The target is a DUF3788 domain-containing protein from Clostridium.

Target sequence: MDFERMYNKEPLPTYDEMRCFIGNGVVKNFDKIVTFIEENYDFNKEIHYGGKNYGVLIRFRRSSKTLLSLFPEKNSFSCVLVYGKKEIEQFESRRDEFSDYMKQIFNETKHYHDGKWLLIRIQDDKYINELIEMIKIKKKPKKKHIA

Starting binder: NRRARKLREAQLHKFLFQEDYKDEARYIREQGRKNGESKETVEKKLRELEEHADIMNAQFEERIRKLQ

Predicted complex (target, then binder):
């Protein structure tokens, strides 16, 4: 098993406990993604238990739809993001904007009936802005209202 | 090992899909009650969801078998 996850079920960990587990080297990137989602989308942060095999995760959900899932890990976090046909076409049209790391994840991810289930791990700040762009491909952010 | 990592990924994806399926089934039932939908209408929606789940589960099982 390459990465250590949280297995607290009853009670589920708080967001602060997840932050402490991830650790100081990565947590600012985790906060950046969570803040980005909360500020730009109408999805609720749902702390969920993934069983003894997968541990604790956050799902961002609304009306039975999942935007993405985040897994807190020791010194990292992982994001699961599902791309259907439209998202795959958008990624391909913008492929040159992405690092070899992101392109390799995309290329190696199996295409199931409902799409590509991308698994993206963040261990530092190198790829965090690309993850934000990948999320924008999944769902267009809300229009900002200027006061 | 790349093969073992891909196996864990496929298993994770199957798990996450099954969680989404359970949530969607619950949502269909809750919305049916809230909106006064007939038993027949709700059951049709649940059958369509199950048909999709059968396709996805078959693909996950095939992938897992090939990686084991």
């Amino acid at each position: 098993m390459d990465f250590e996850r949280m297995y607290n079920k009853e009670p589920l960990p708080t967001y602060d406990e997840m932050r402490c587990f991830i650790g100081n080297g990565v947590v600012k990137n985790f906060d950046k993604i969570v803040t980005f989602i909360e500020e730009n989308y109408d999805f609720n942060k749902e702390i969920h238990y993934g069983g003894k095999n997968y541990g604790v995760l956050i799902r961002f959900r609304r009306s039975s739809k999942t935007l993405l899932s985040l897994f807190p890990e020791k010194n990292s976090f992982s994001c699961v993001l599902v791309y259907g046909k439209k998202e795959i076409e958008q990624f391909e049209s913008r492929r040159d904007e992405f690092s070899d790391y992101m392109k390799q994840i995309f290329n190696e991810t199996k295409h199931y009936h409902d799409g590509k289930w991308l698994l993206i791990r963040i261990q530092d700040d190198k790829y965090i802005n690309e993850l934000i762009e990948m999320i924008k491909i999944k769902k267009k952010p809300k229009k900002k209202h200027i006061a | 090992n790349r093969r073992a990592r891909k196996l864990r990924e496929a298993q994770l994806h199957k798990f996450l899909f099954q969680e989404d399926y359970k949530d969607e089934a619950r949502y269909i039932r809750e919305q049916g009650r809230k909106n006064g939908e007939s038993k027949e209408t709700v059951e049709k929606k649940l059958r369509e969801l199950e048909e999709h789940a059968d396709i996805m589960n078959a693909q996950f099982e095939e992938r897992i078998r090939k990686l084991q």

Every structure and outcome here is a computed prediction; nothing has been measured.

What happens when the binder takes E9->W and A10->E in its first helix and F60->Y in its second? E9 rests on the target's L119, while A10 grazes target Y112 and F60 lies against it.

The design scores far below the start. It has no reliable predicted placement on the target, so contacts cannot explain the drop or single out a replacement.

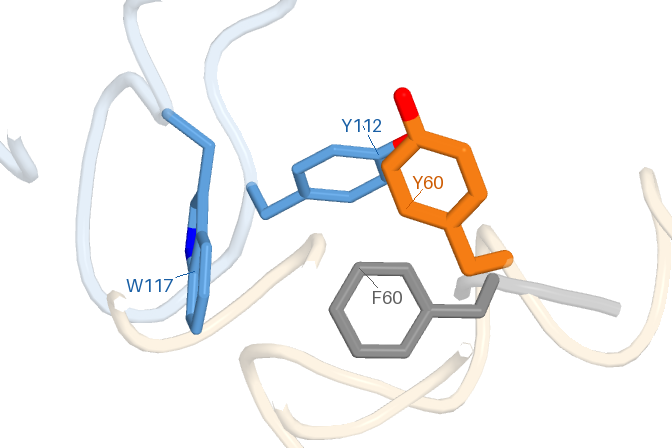
F60->Y near target Y112 and W117, overlaid on the earlier pose, with the old side chain gray, the new one orange and target residues blue. Dashes in these pictures mark polar contacts in a single prediction; the text counts only contacts that most of the models share.

Do K6->L and K14->H matter, when K6 only brushes the target's E108 and K14 makes no lasting contact?

They are predicted to improve binding, and this design becomes the current lead. Neither new residue holds on to the target. Binder H13 gains contact with target V80 and binder R2 loses its salt bridge to E108, but these shifts do not clearly explain the gain.

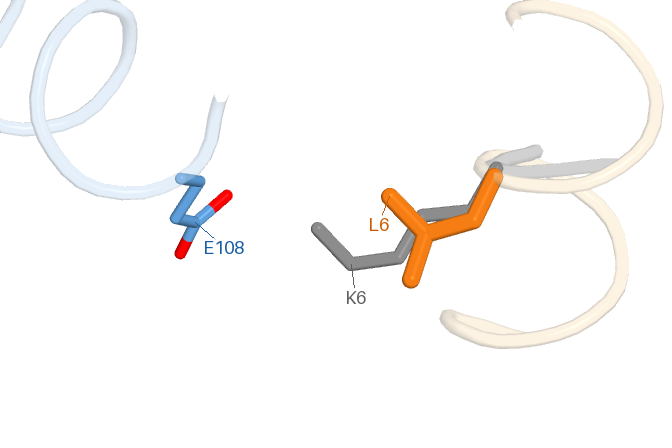
K6->L beside target E108.

With binder R2 now lacking a steady partner, what does R2->K do?

The design ranks level with the current lead, which stays. Lysine keeps the positive charge and only skims target E108, so the interface probably changes little.

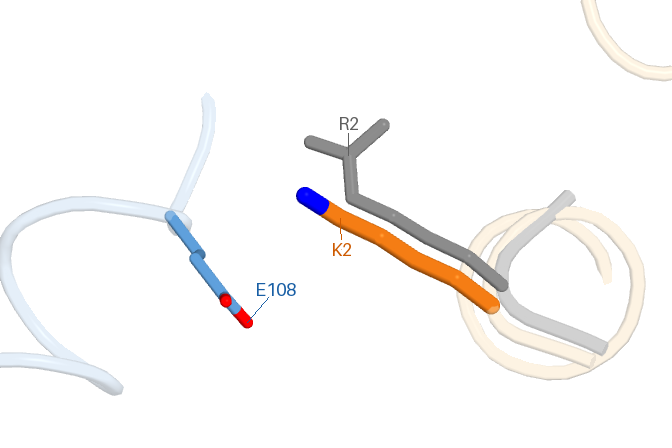
R2->K beside target E108.

How about D20->M with F60->W? Binder D20 forms a salt bridge with target R59 and a hydrogen bond with T66, and F60 sits against target Y112 and W117.

This pair ranks lower. Methionine trades both polar links for contact with W117, while tryptophan keeps both aromatic partners and binder M56 loses Y112. Either the trade or the bulkier ring could be responsible.

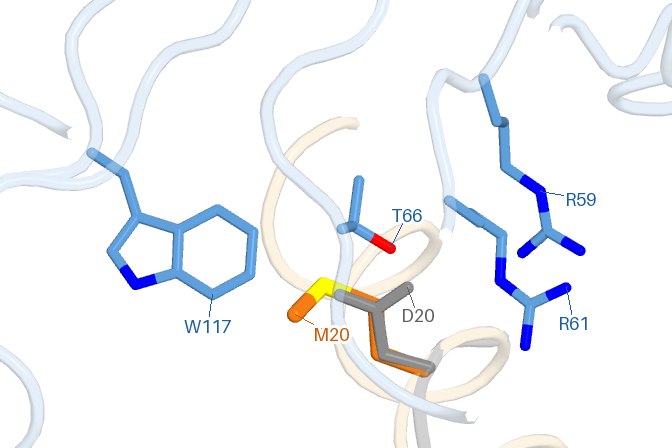
D20->M among target R59, R61, T66 and W117.

What follows from E9->N, L12->I and R63->Y? In the first helix, E9 touches target L119 and L12 nestles against Y54, F71 and L119; in the second, R63 lies along target K110 and Y112.

The design scores above the current lead and takes its place. All three positions keep their partners. Binder R2 regains its salt bridge to target E108, which binder L6 now touches too, though binder R8 comes near the like-charged target R5. Removing a negative charge near E108 and a positive one near K110 may help, as may isoleucine's branched shape, but their shares cannot be separated.

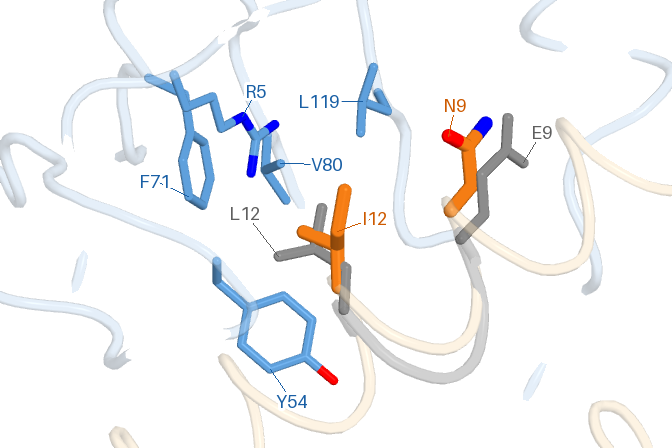
L12->I and E9->N with target R5, Y54, F71, V80 and L119.

What if D20->Q and D23->A neutralize two binder acids together? D20 bonds to the target's R59 and T66, and D23 forms salt bridges with R59 and R61.

The replacements are predicted to impair binding. Glutamine merely grazes target T66 and W117, and alanine hardly reaches R61. The likely cost is leaving two neighboring arginines with neither acid to balance their charge.

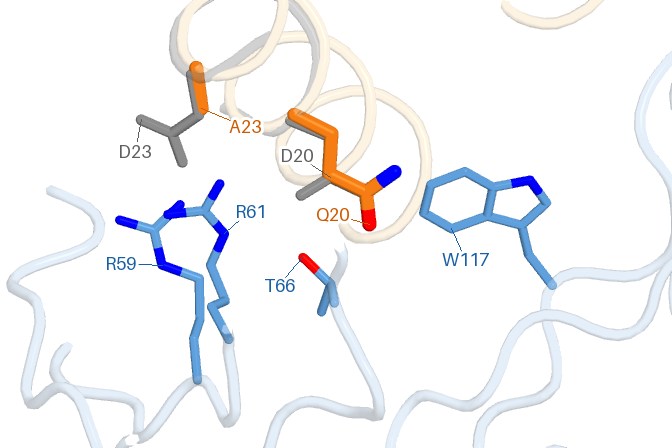
D20->Q and D23->A with target R59, R61, T66 and W117.

Binder H13 presses on the target's V80 and W117 and hydrogen-bonds to the W117 backbone. Where does H13->A rank?

It ranks higher and becomes the current lead. Alanine still touches W117, and binder L16 now reaches that ring too. This lone replacement earns the credit: a small, helix-favoring side chain plausibly lets the helix settle against W117, outweighing the lost hydrogen bond.

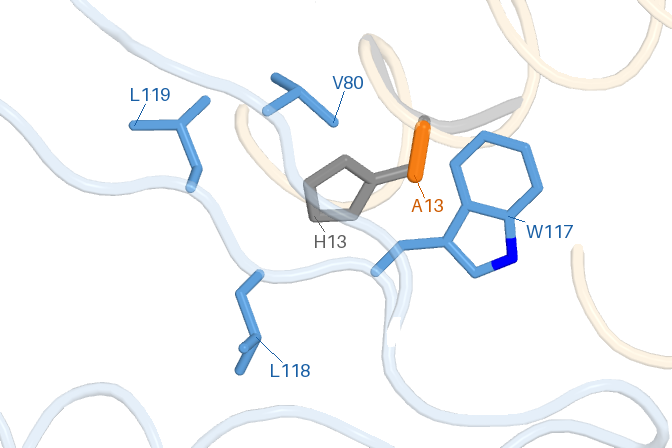
H13->A with target V80, W117, L118 and L119.

How does the second helix respond to H52->F and Q59->E? H52 touches target D114, while Q59 lies on target Y112 and H113 and hydrogen-bonds to the latter's backbone.

Predicted binding is essentially unchanged, and neither is kept. Phenylalanine adds contact with H113, and glutamate repeats glutamine's interactions, probably because their shapes are so alike.

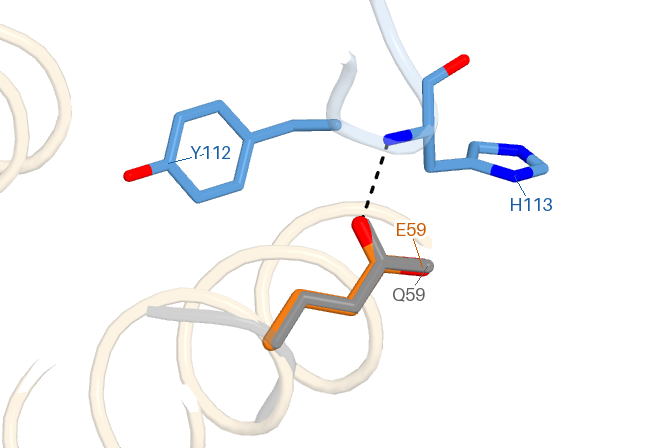
Q59->E beside target Y112 and H113.

What would you expect of R2->H, F15->L and L16->W? R2 pairs with target E108, F15 covers target G50 and Y54, and L16 sits among target S69, F71, V80 and W117.

The design ranks far lower. Histidine touches E108 without the salt bridge, leucine shifts to target N53 and Y54, and tryptophan adds target Y54, L57 and R59 to its neighbors. Binder R8 loses its hold on target D2 and N53. The large ring may shift the helix, a reminder that more contacts need not mean a better fit.

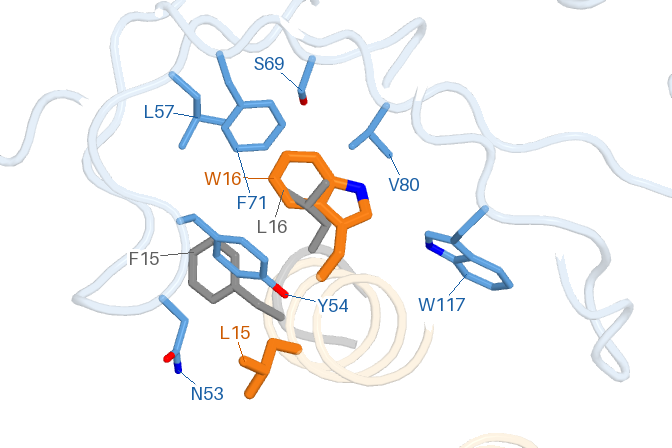
L16->W and F15->L with target N53, Y54, L57, S69, F71, V80 and W117.

And L16->F with F60->T, where the leucine occupies that same patch and F60 leans on target Y112 and W117?

Together they are predicted to impair binding severely. Phenylalanine picks up target L57, but both positions lose W117, and binder R8 again releases target D2 and N53. Poorer packing around W117 is a plausible cause, with either replacement contributing.

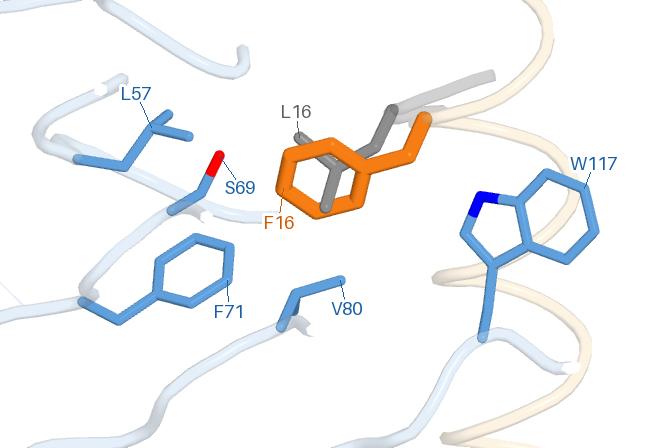
L16->F with target L57, S69, F71, V80 and W117.

Binder F15 lies over target G50 and Y54, and binder Y27 meets the target loop at S63 and S64. What do F15->Y and Y27->I bring?

The design scores about even with the current lead and is set aside. Both positions keep their packing. Tyrosine's hydroxyl bonds to target H48, while binder E24 loses its hydrogen bond to S64 and binder R26 nears the like-charged target R61, so gains and losses may cancel.

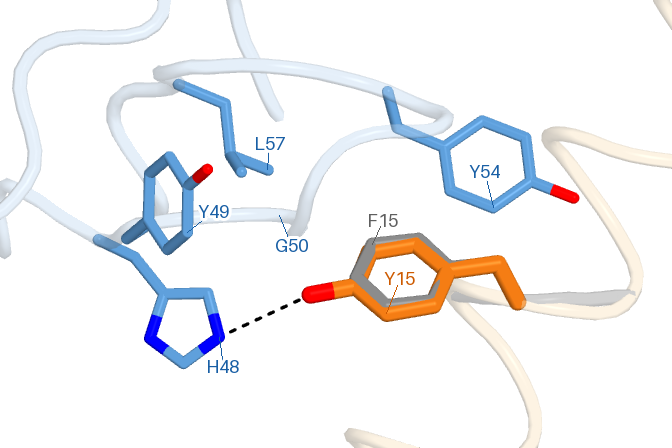
F15->Y with target H48, Y49, G50, Y54 and L57.

What does F60->M do alone, in place of the ring that meets target Y112 and W117?

The ranking hardly moves, and F60 stays. Methionine reaches both partners; elsewhere binder H52 gains a hydrogen bond to target D114 and binder L16 leaves target S69. A flexible hydrophobic chain apparently serves about as well as a ring here.

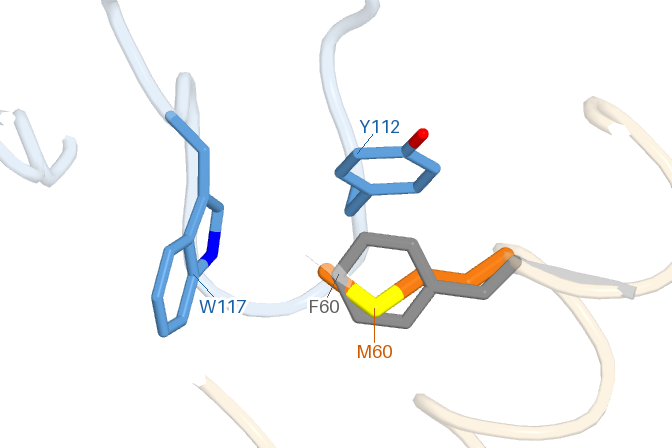
F60->M beside target Y112 and W117.

How do R2->K, D20->Q and E48->K fare as a group? R2 bridges to target E108, D20 bonds to target R59 and T66, and E48 has no steady target partner.

They score much like the current lead, which remains. K2 only skims E108, K48 stays free, and Q20 exchanges the polar links for packing against target W117. Binder D23 is still present, which may be why losing this acid is tolerated.

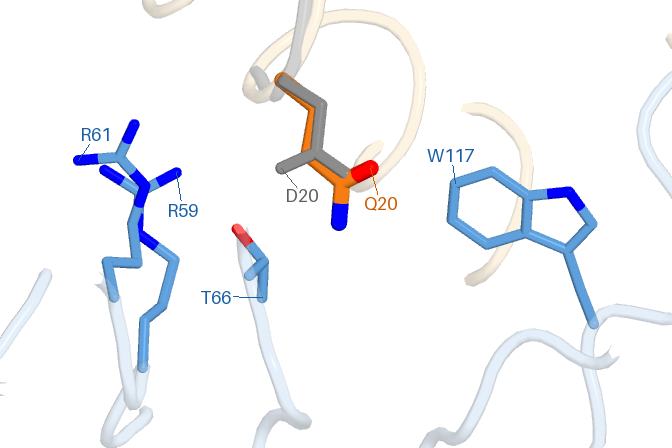
D20->Q among target R59, R61, T66 and W117.

What comes of A13->G, L16->A and E24->W? A13 touches target W117, L16 contacts target S69, F71, V80 and W117, and E24 hydrogen-bonds to target S64.

The result is roughly a tie, so none is carried forward. Positions 13 and 16 retain only glancing contact, but binder F15 gains target L57 and F71, and tryptophan lies against S64 and bonds to its backbone. The extra packing by F15 may compensate for the smaller side chains.

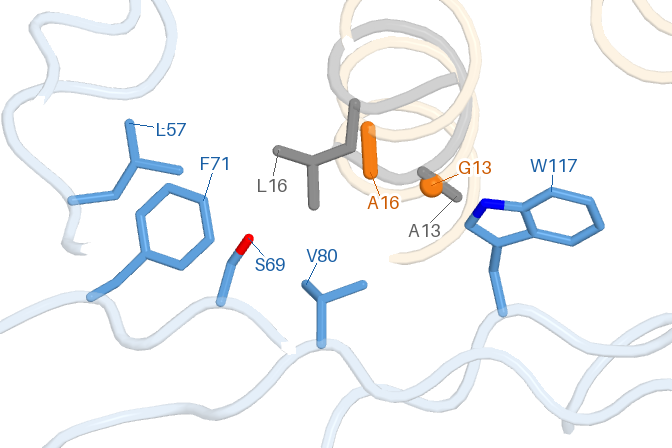
L16->A and A13->G with target L57, S69, F71, V80 and W117.

Binder N9 rests on target L119, and binder M56 on the target loop of Y112, H113 and D114. Which way do N9->R and M56->Y move the design?

It scores below the current lead. Arginine adds a salt bridge to target E108 and contact with T109, and tyrosine adds a hydrogen bond to the D114 backbone. Apart from binder L16 leaving target S69, the contacts offer little explanation.

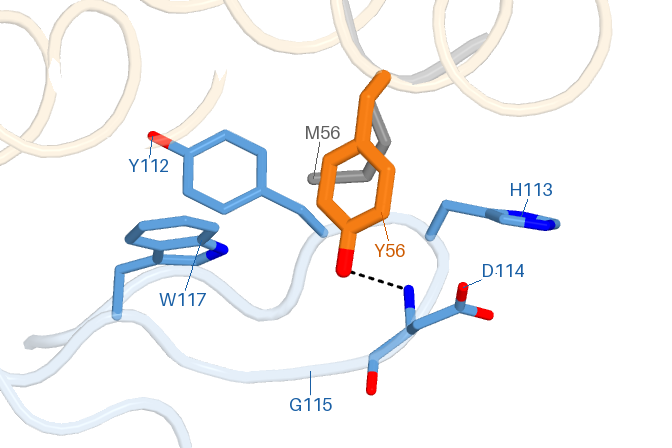
M56->Y with target Y112, H113, D114, G115 and W117.

What about Q11->W and L16->Y, given that Q11 lies against target Y54 and L16 faces the patch around target F71 and V80?

This design ranks lower. W11 makes a backbone hydrogen bond to Y54. Tyrosine bonds to target S69 and reaches V82 but loses F71, and binder R8 parts from target D2 and N53. That loss accompanies all three aromatic replacements at 16, suggesting that a ring displaces the helix, although none is tested alone.

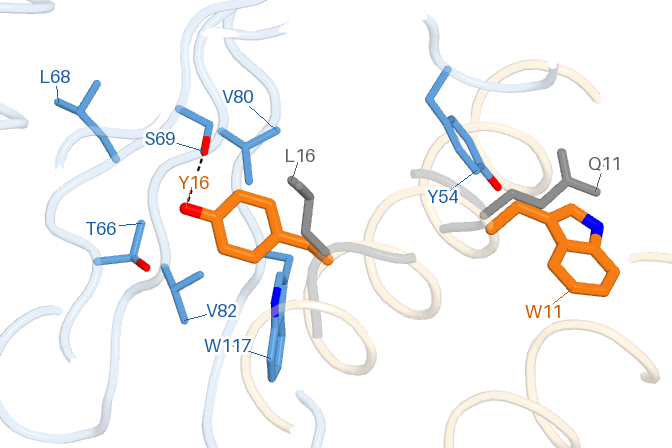
L16->Y and Q11->W with target Y54, T66, L68, S69, V80, V82 and W117.

What does D23->A do by itself, replacing the acid that bridges to target R59 and R61?

Predicted binding stays about the same, and D23 is retained. Alanine scarcely touches R61, and binder E19 loses its hydrogen bond to target H48. With binder D20 still available to R59, one acid seems sufficient, though the double removal was made on an earlier lead.

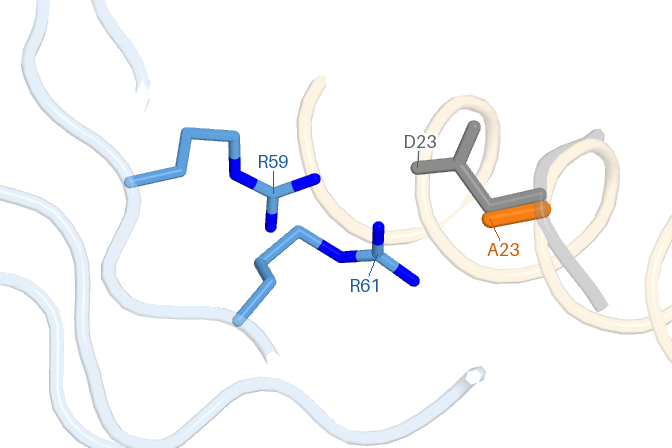
D23->A beside target R59 and R61.

Where do I12->G, E19->P and Y27->F leave the binder? I12 fits against target Y54, F71 and L119, E19 bonds to target H48, and Y27 touches target S63 and S64.

The design scores far below the current lead, with no dependable bound arrangement to inspect. Glycine removes a central hydrophobic side chain, and both glycine and proline tend to destabilize helices, so damage to the first helix is a reasonable guess.

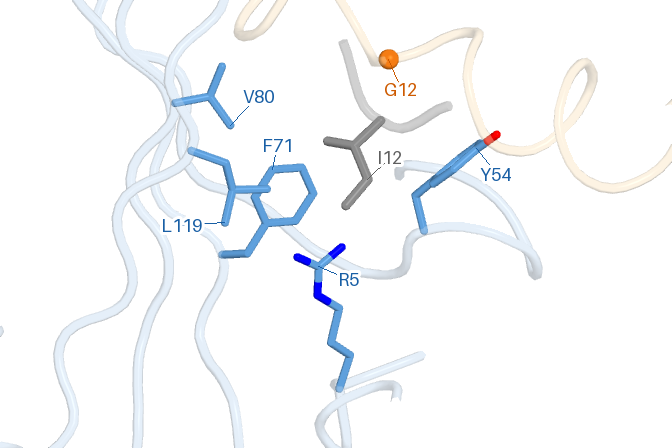
I12->G overlaid on the earlier pose, with target R5, Y54, F71, V80 and L119.

Does side-chain length matter in D23->E, where the aspartate reaches both target R59 and R61?

The design ranks alongside the current lead and does not replace it. Glutamate bridges only to R61, and binder R8 loses its salt bridge to target D2. As with alanine, the exact geometry at 23 appears to matter little.

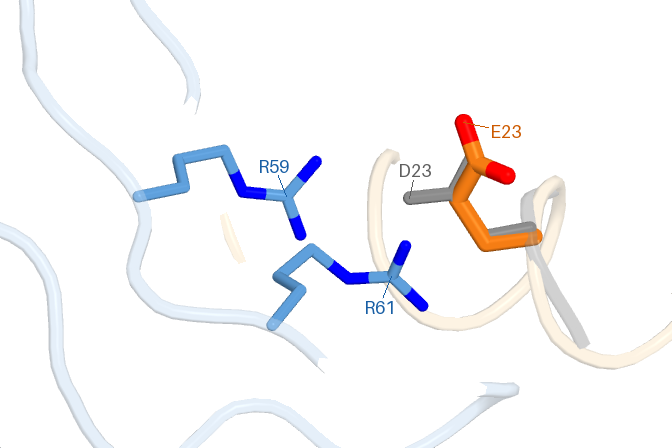
D23->E beside target R59 and R61.

The best design overall carries K6->L, E9->N, L12->I, H13->A, K14->H and R63->Y. It ranks far higher than the start, and its interface is predicted with confidence.

Final binder: NRRARLLRNAQIAHFLFQEDYKDEARYIREQGRKNGESKETVEKKLRELEEHADIMNAQFEEYIRKLQ

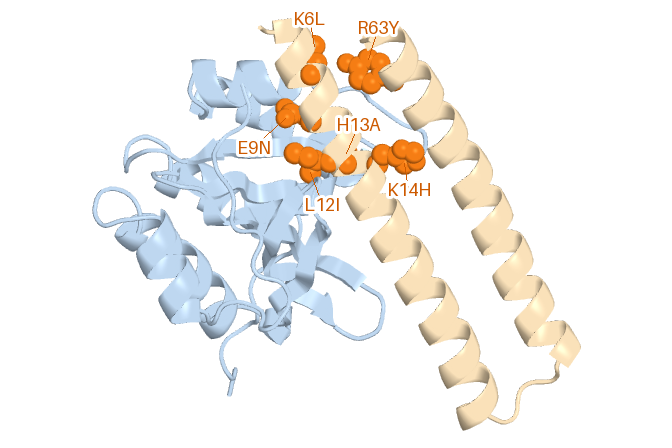
The final complex, with the target pale blue, the binder pale orange and side chains that differ from the start as orange spheres.

So what does this target want from a binder? The predictions favor an intact helix that lays hydrophobic I12, F15, L16 and F17 across the target's strand residues Y54, F71, V80, W117 and L119. Alanine in place of histidine at binder position 13 is the one gain traced to a single replacement. Leucine suits 16, and alanine is tolerated there in a design where F15 packs more widely.

Around that core, the predictions favor an acid at binder position 20 or 23, facing target R59 and R61. The second helix covers the target loop from K110 to D114 with M56, Q59, F60 and Y63, and either phenylalanine or methionine serves at 60. The changes to avoid, each seen only in combination, are aromatic rings at 16, loss of both acids at once, bulky residues at 9, and glycine at 12 with proline at 19.